# Side-chain swaps in a minibinder against YhbY

The target is the ribosome assembly RNA-binding protein YhbY from Bacillota.

Target sequence: MTTKQRAYLKSLAMTMEPIFQIGKSSMTPGLTEAVSEALEARELIKLSVLQNCGDDPKELAQILAERTHAQVVQVIGKKIVLYKEGKDNKKKIVLP

Starting binder sequence: QRALLREFMRVMKEVAKEIRESGSDRIPLPREARRRYRRAGRRVARRLGRGDPEARAVARRLRRSLRGPRVDLAEILQLMVSVSEAMQ

Modelled complex:
């Protein structure tokens, strides 16, 4: 991912609402599956990490990206932005 | 019970796929998919209803979704996370 592409994705994500929250249990198989389904549907997603989650949002983002074959676009506070390019003719976002 | 959770997650992924393939974020499920969703969901909701207050809150949210005429992608994904947390 180029610097220009990352900046573009950050701009798109700026106005997005988190699609769901990561809670106290942090990494569960259900979380990984939900993130995978969200990326399949939208390519670019924002997640929120609840205050009672004890894990570091940056670490969570890296683990999730690895497990779902996505890229971390941004981590700011308790918000995580992930991107996964759609396959073939399923792309919804055109990167510069 | 792992088997119950596994079955529920399989059904939830099917529901998420129905929503994704519809091209909308919120749809009325096809009749057969709705039956499967309600069947699996009621079993999970009963199990969670015997749990602690947090599990019972998840059960209430799940039952509300099961009764609705439409399902929303964000709702389905949040339930996948919340149920998995409550049943581990």
């Amino acid at each position: 991912m180029t610097t220009k592409q990352r900046a573009y994705l950050k701009s798109l994500a700026m106005t997005m609402e988190p699609i769901f929250q990561i809670g106290k249990s942090s990494m569960t198989p259900g979380l990984t599956e939900a993130v995978s389904e969200a990326l399949e549907a939208r390519e670019l997603i924002k997640l929120s990490v609840l205050q009672n989650c004890g894990d570091d949002p940056k670490e969570l983002a890296q683990i999730l990206a690895e497990r779902t074959h996505a890229q971390v676009v941004q981590v700011i506070g308790k918000k995580i932005v992930l991107y996964k390019e759609g396959k073939d003719n399923k792309k919804k976002i055109v990167l510069p | 019970q792992r088997a119950l959770l596994r079955e529920f997650m399989r059904v939830m992924k099917e529901v998420a796929k129905e929503i994704r393939e519809s091209g909308s974020d919120r749809i009325p499920l096809p009749r057969e998919a709705r039956r499967r969703y309600r069947r699996a969901g009621r079993r999970v909701a009963r199990r969670l209803g015997r749990g602690d207050p947090e599990a019972r809150a998840v059960a209430r949210r799940l039952r509300r979704s099961l009764r609705g005429p439409r399902v929303d992608l964000a709702e389905i994904l949040q339930l996948m996370v919340s149920v998995s947390e409550a049943m581990q």

Every structure and binding outcome described here comes from computation, with no experimental measurement behind it.

## 1. L77F and Q78D

In the starting binder, our first reference, Leu77 of helix 4 rests against target Ile19, Phe20, Ala34 and Ala38. Its neighbour Gln78 touches target Phe20 and hydrogen-bonds to the Gln21 backbone. What do L77F and Q78D do together?

They are predicted to be severely damaging. No reliable binding arrangement emerges. Extra bulk at 77 or a shorter, charged side chain at 78 could be responsible.

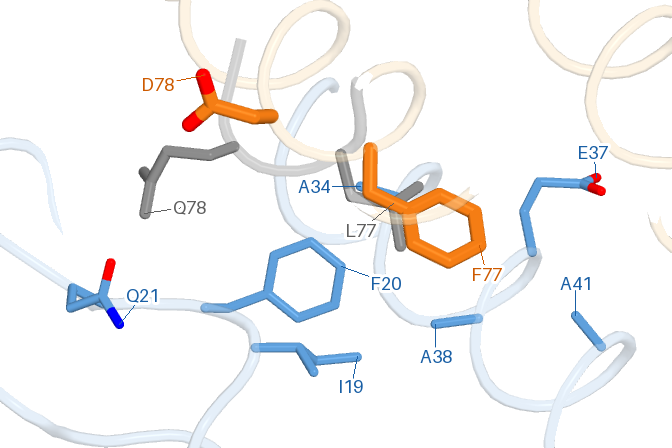
L77F and Q78D near target Ile19, Phe20, Gln21 and Ala38, with old side chains gray, new ones orange and target residues blue. In every panel, a dashed line is a polar contact in that particular model; some don't hold up in repeat predictions, and the text doesn't count them.

## 2. K13H, Q78Y and S84N

Binder Lys13, in helix 1, grazes target Glu33 and Glu37, while binder Gln78 and Ser84 hydrogen-bond to the target backbone at Gln21 and Gly30. How does a mutant with K13H, Q78Y and S84N fare?

It scores far below the reference and cannot be placed on the target with confidence. Backbone hydrogen bonds demand precise reach, which tyrosine and asparagine may lack here, but no single swap can be blamed.

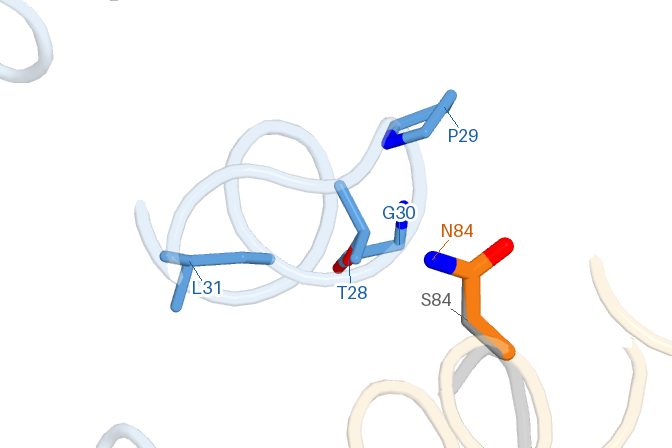
S84N, with the mutant laid onto the earlier design's pose, beside target Thr28, Pro29, Gly30 and Leu31.

## 3. E85L

Near the end of binder helix 4, Glu85 lies against target Gly23 and Ser25 and hydrogen-bonds to the Gly23 backbone. What follows from E85L?

Predicted affinity decreases sharply. Leucine touches target Ser25 and Thr28, but its side chain cannot hydrogen-bond, and binder Gln78, Ser84 and Gln88 lose their hydrogen bonds too. The glutamate probably aligns this end of the helix with the target loop.

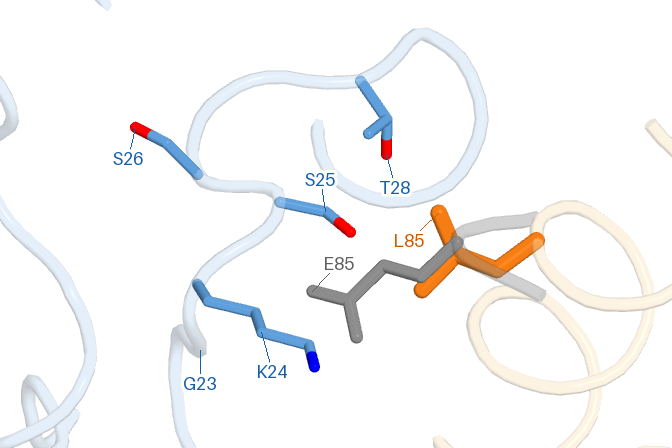
E85L beside target Gly23, Ser25 and Thr28.

## 4. L73F and V81N

On binder helix 4, Leu73 only brushes target Ala41 and Arg42, whereas binder Val81 sits against target Phe20 and Leu31. What is the effect of L73F with V81N?

The mutant is a much poorer predicted binder. The new Phe73 meets target Ala38 and Ala41. Binder Asn81 still touches target Leu31 and bonds to the Gln21 backbone, while binder Gln78 loses that bond. A polar amide on a hydrophobic patch is a plausible cost, though this mutant does not separate the swaps.

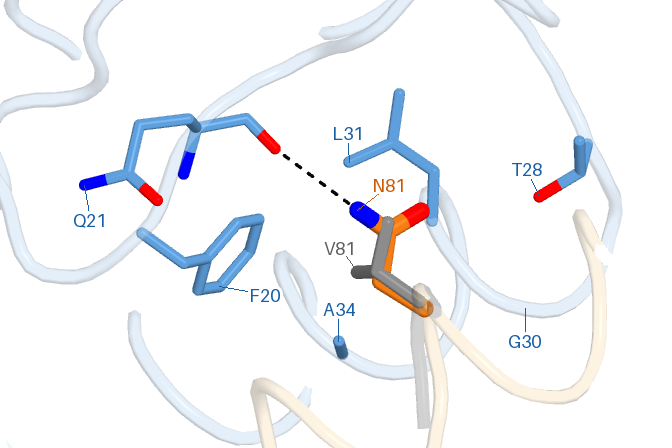
V81N among target Phe20, Gln21 and Leu31.

## 5. L73Y

Binder Leu73 makes only glancing contact with target Ala41 and Arg42. Where does L73Y leave the design?

It scores below the reference. Tyrosine lies against target Glu37 and Ala41 and hydrogen-bonds to both the backbone and side chain of Glu37. These added contacts do not explain the decline, although stripping water from the polar groups might cost more than the bonds return.

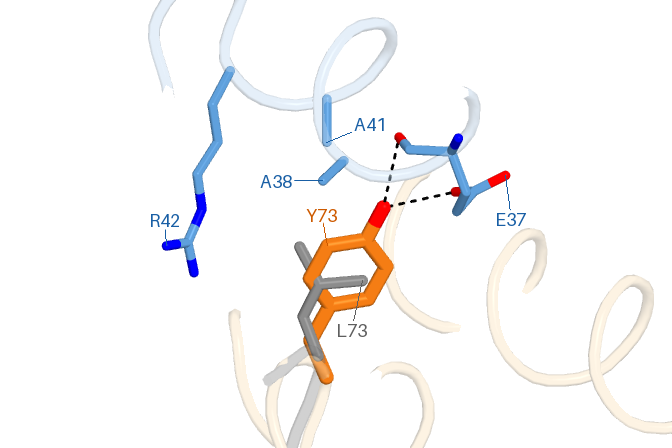
L73Y next to target Glu37, Ala38, Ala41 and Arg42.

## 6. A16R, E85H and Q88Y

Binder Ala16 touches target Glu37. At the binder's far end, Glu85 and Gln88 hydrogen-bond to the target's Gly23 backbone and Ser25, respectively. What happens with A16R, E85H and Q88Y?

The combination is predicted to be highly damaging, leaving no dependable model of the complex. Losing Glu85 is a likely contributor given mutant 3, and the larger side chains at 16 and 88 may add crowding.

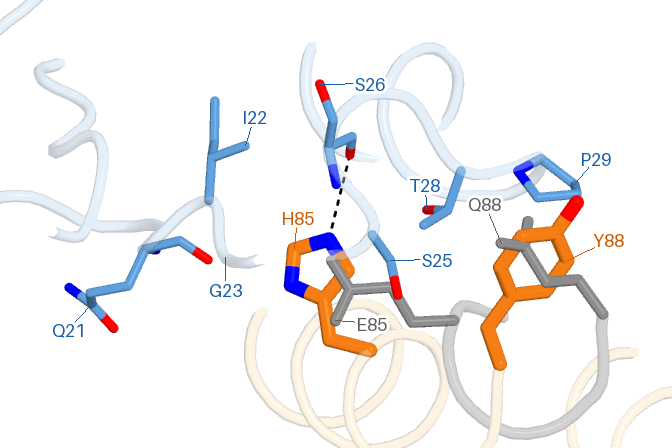
E85H and Q88Y near target Gly23, Ser25 and Thr28.

## 7. Q78I

Binder Gln78 both leans on target Phe20 and bonds to the Gln21 backbone. How does Q78I compare with the reference?

It is a far poorer predicted binder. Isoleucine keeps contact with target Phe20, but the hydrogen bond is gone and the binder sits differently on the target. This suggests that the glutamine amide helps set the binder's orientation.

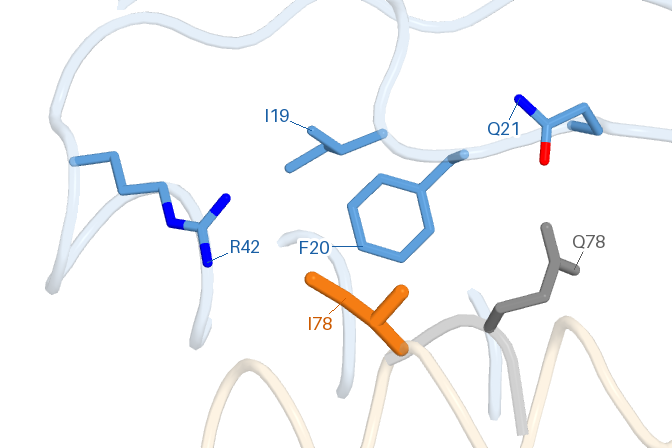
Q78I beside target Ile19, Phe20 and Gln21.

## 8. D25G

From a binder loop, Asp25 forms a salt bridge with target Arg42. What does D25G do?

A large decrease in predicted affinity follows. Glycine makes no lasting contact, binder Gln78 moves its bond from the backbone of target Gln21 to that of Ile19, and binder Gln88 loses its bond to target Ser25. The salt bridge may anchor this edge of the interface, and glycine may also loosen the loop.

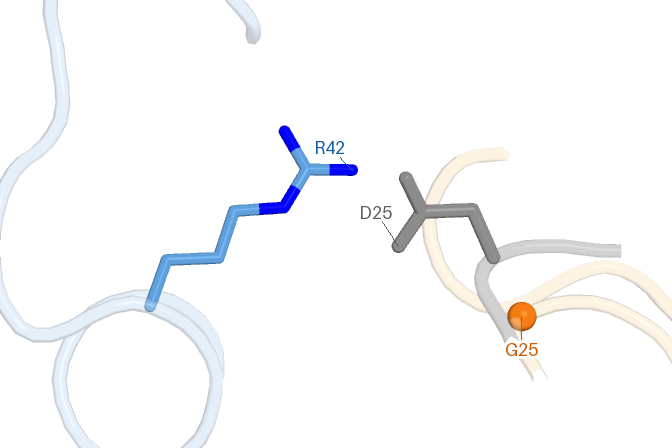
D25G opposite target Arg42.

## 9. R20H, A74Q and E85R

Binder Arg20 pairs with target Glu37 and lies along Glu40 and Ala41. Binder Ala74 skims target Ile19, and binder Glu85 bonds to the target's Gly23 backbone. What comes of R20H, A74Q and E85R?

Predicted affinity decreases. The new His20, Gln74 and Arg85 touch target Ala41, Ile19 and Ser25, respectively, without the old salt bridge or hydrogen bond. Binder Lys17 now pairs with target Glu37 and Glu40, perhaps offsetting part of the loss.

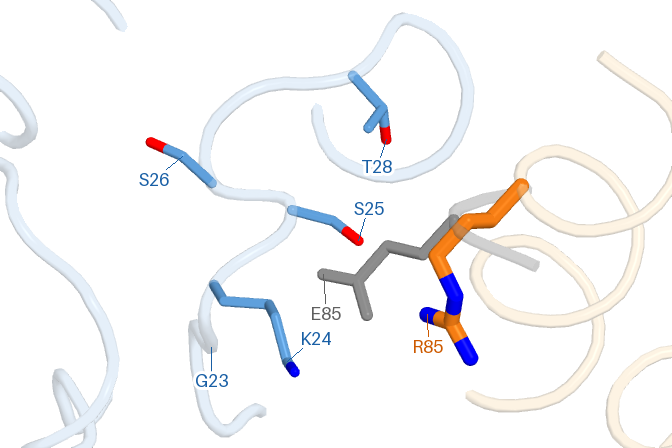
E85R near target Gly23, Lys24 and Ser25.

## 10. L77F

Binder Leu77 nestles among target Ile19, Phe20, Ala34 and Ala38. How does L77F behave alone?

This mutant scores far below the reference. The ring gives up target Ala34 and extends to Glu37 and Ala41, while target Glu37 loses its contact with binder Ala16 and its salt bridge with binder Arg20. Phenylalanine seems too bulky to fit without disturbing helix 1.

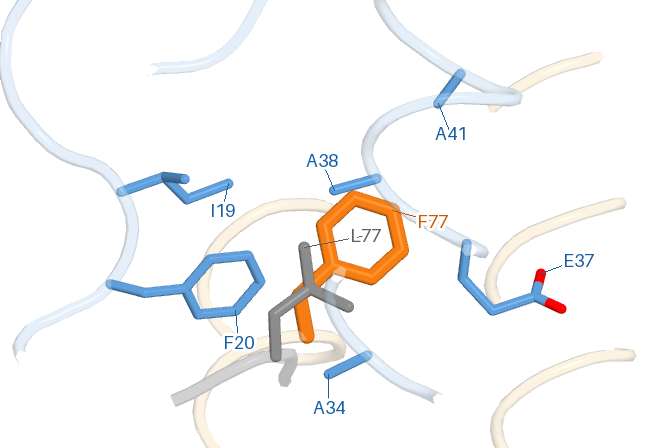
L77F among target Ile19, Phe20, Ala34, Glu37, Ala38 and Ala41.

## 11. R20I, S84H and E85S

Binder Arg20 bridges to target Glu37, and binder Ser84 and Glu85 bond to the target backbone at Gly30 and Gly23. What is expected from R20I, S84H and E85S?

Together they are predicted to be very damaging. The binder's placement becomes uncertain, so new contacts cannot be read. Changing polar anchors on both contacting helices probably removes too much support.

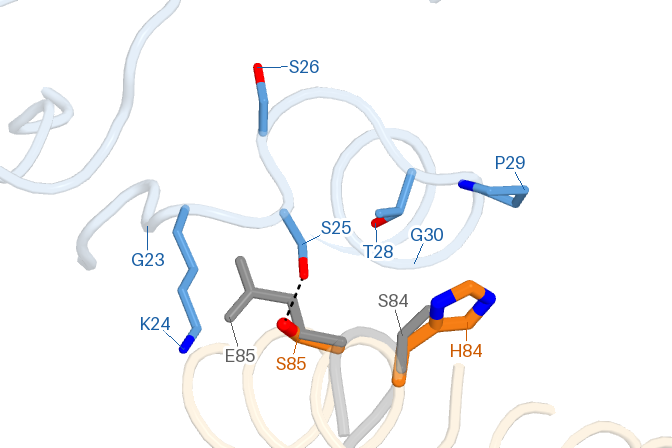
E85S and S84H beside target Gly23, Ser25, Thr28 and Gly30.

## 12. M9L and R70I

Met9 in binder helix 1 touches target Gly30, while Arg70, on a binder strand, has no consistent target partner. What do M9L and R70I bring?

The pair is predicted to be advantageous, and this mutant becomes the reference. Its Leu9 covers target Pro29 as well as Gly30, and its Ile70 has no regular contact. A snugger hydrophobic fit at 9 is a reasonable explanation, but neither swap is tested alone.

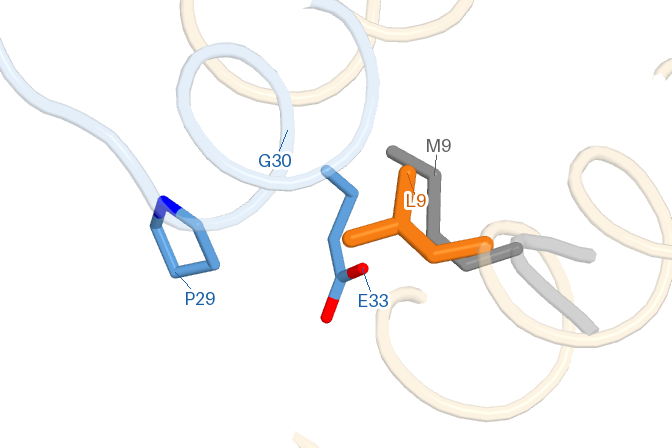
M9L near target Pro29, Gly30 and Glu33.

## 13. A16K and Q88N

Binder Ala16 sits against target Glu37, and binder Gln88 bonds to target Ser25 and touches Thr28. How do A16K and Q88N affect the design?

Predicted affinity decreases steeply. The new Lys16 forms a salt bridge with target Glu37, yet the binder shifts, its Leu9 leaves target Pro29 and Gly30, and its Asn88 finds no stable partner. Lysine may be too long for its space, or asparagine too short to reach.

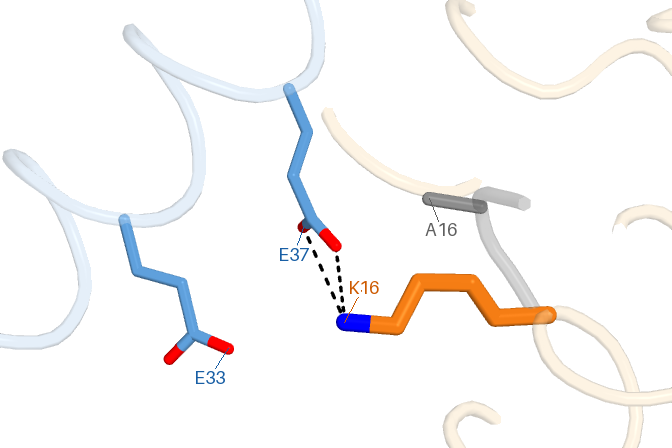
A16K facing target Glu33 and Glu37.

## 14. K17R, D25Y and L77I

Binder Lys17 scarcely reaches target Glu37, binder Asp25 pairs with target Arg42, and binder Leu77 fills the patch around target Phe20. What results from K17R, D25Y and L77I?

The result is a much poorer predicted binder with no trustworthy docking geometry. Tyrosine removes the charge at 25, as glycine does in mutant 8, and isoleucine's branch near the backbone may fit badly at 77. Their shares remain unresolved.

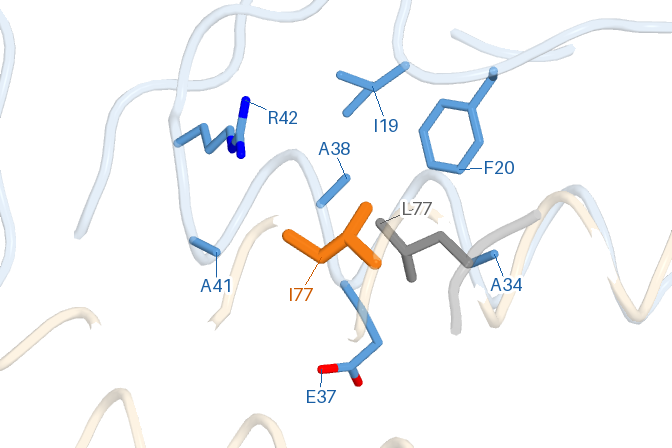
L77I among target Ile19, Phe20, Ala34 and Ala38.

## 15. K13A, L77P and E85K

In the current reference, Lys13 forms a salt bridge with target Glu33 and touches Glu37. Binder Leu77 covers the target's Phe20 patch, and binder Glu85 bonds to target Gly23. How do K13A, L77P and E85K fare?

The mutant scores far below the reference, and no convincing complex forms in the prediction. Each swap is suspect: alanine removes a salt bridge, proline tends to disrupt helices, and lysine reverses the charge at 85.

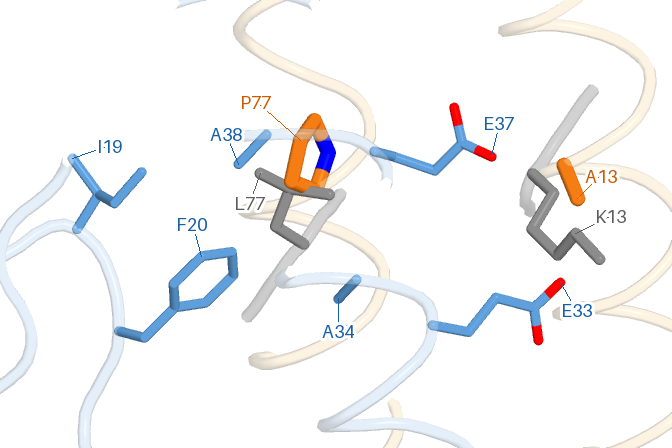
L77P and K13A near target Ile19, Phe20, Glu33 and Glu37.

## 16. R31A, E54D and A86E

Glu54 in binder helix 3 pairs with target Lys24, while binder Arg31 and Ala86 make no persistent target contact. What happens with R31A, E54D and A86E?

Predicted affinity increases, and all three swaps join the reference. Binder Asp54 keeps the salt bridge to target Lys24, binder Glu86 adds its own, and binder Ala31 remains unengaged. Binder Glu85 also gains a backbone hydrogen bond with target Ser25. Added negative charge beside the lysine may explain the gain, though no swap is isolated.

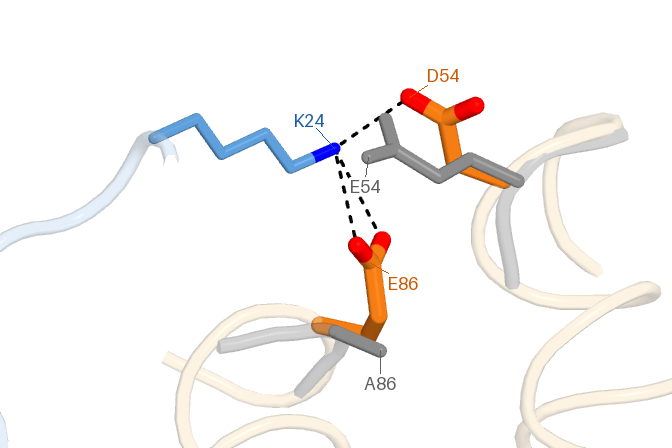
E54D and A86E around target Lys24.

## 17. L73F

Binder Leu73 now lightly brushes target Ile19, Ala41 and Arg42. What does L73F do by itself?

It scores above the reference and is carried forward. The ring settles against target Ile19, Ala38 and Ala41, apparently filling hydrophobic space that leucine leaves open, without the hydroxyl that tyrosine must accommodate. This points to V81N as the likely problem in mutant 4, although the backgrounds differ.

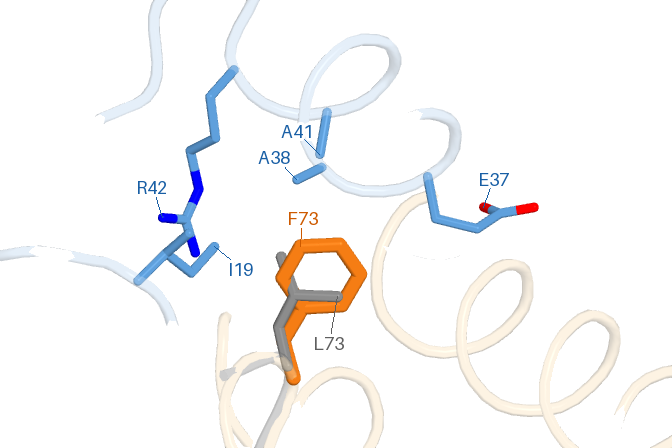
L73F beside target Ile19, Ala38 and Ala41.

## 18. A74P, V81I and E86Y

Binder Ala74 grazes target Ile19, binder Val81 rests on target Phe20 and Leu31, and binder Glu86 pairs with target Lys24. What is the effect of A74P, V81I and E86Y?

The set is predicted to be strongly damaging. Proline contacts target Ile19, isoleucine adds target Ala34, and tyrosine hydrogen-bonds to target Lys24 in place of the salt bridge. Binder Glu85 trades the target's Gly23 backbone for those of Lys24 and Ser25. Helix strain, crowding or the lost charge could each contribute.

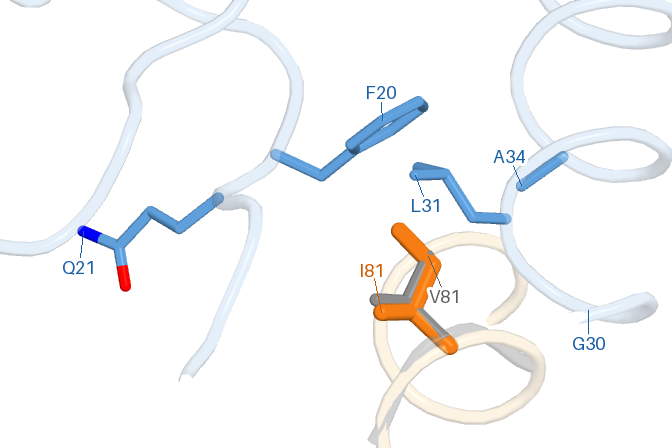
V81I among target Phe20, Leu31 and Ala34.

## What the predictions favor against YhbY

The best design is mutant 17, which carries M9L, R31A, E54D, R70I, L73F and A86E. It is a far better predicted binder than the start, and its interface is modelled with confidence.

Final binder sequence: QRALLREFLRVMKEVAKEIRESGSDRIPLPAEARRRYRRAGRRVARRLGRGDPDARAVARRLRRSLRGPIVDFAEILQLMVSVSEEMQ

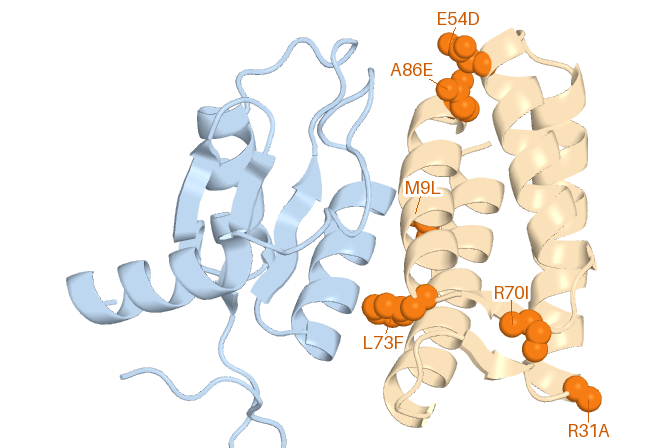
The whole final complex, with the target pale blue, the binder pale orange and side chains that differ from the start as orange spheres.

The predictions favor a closely fitted hydrophobic face on binder helix 4. Leucine at 77 and valine at 81 cover the target surface around Phe20, with binder Met80 alongside. Phenylalanine suits position 73, where it reaches target Ile19, Ala38 and Ala41. On helix 1, the best design has leucine at 9 and a small alanine at 16.

Around this core, they favor polar side chains that reach the target backbone: glutamine at 78 for Gln21, glutamate at 85 for Gly23 and, on less direct evidence, serine at 84 for Gly30. Complementary charges line the rim. Binder Lys13 and Arg20 meet target Glu33 and Glu37, binder Asp25 meets target Arg42, and binder Asp54 and Glu86 meet target Lys24.

Single swaps argue against phenylalanine at 77, tyrosine at 73, glycine at 25 and aliphatic replacements at 78 or 85. Combined swaps also cast doubt on a polar residue at 81, long side chains at 16 and proline in helix 4. Extra contacts alone are a poor guide, since several mutants gain them while losing established hydrogen bonds or salt bridges, and their predicted affinity decreases.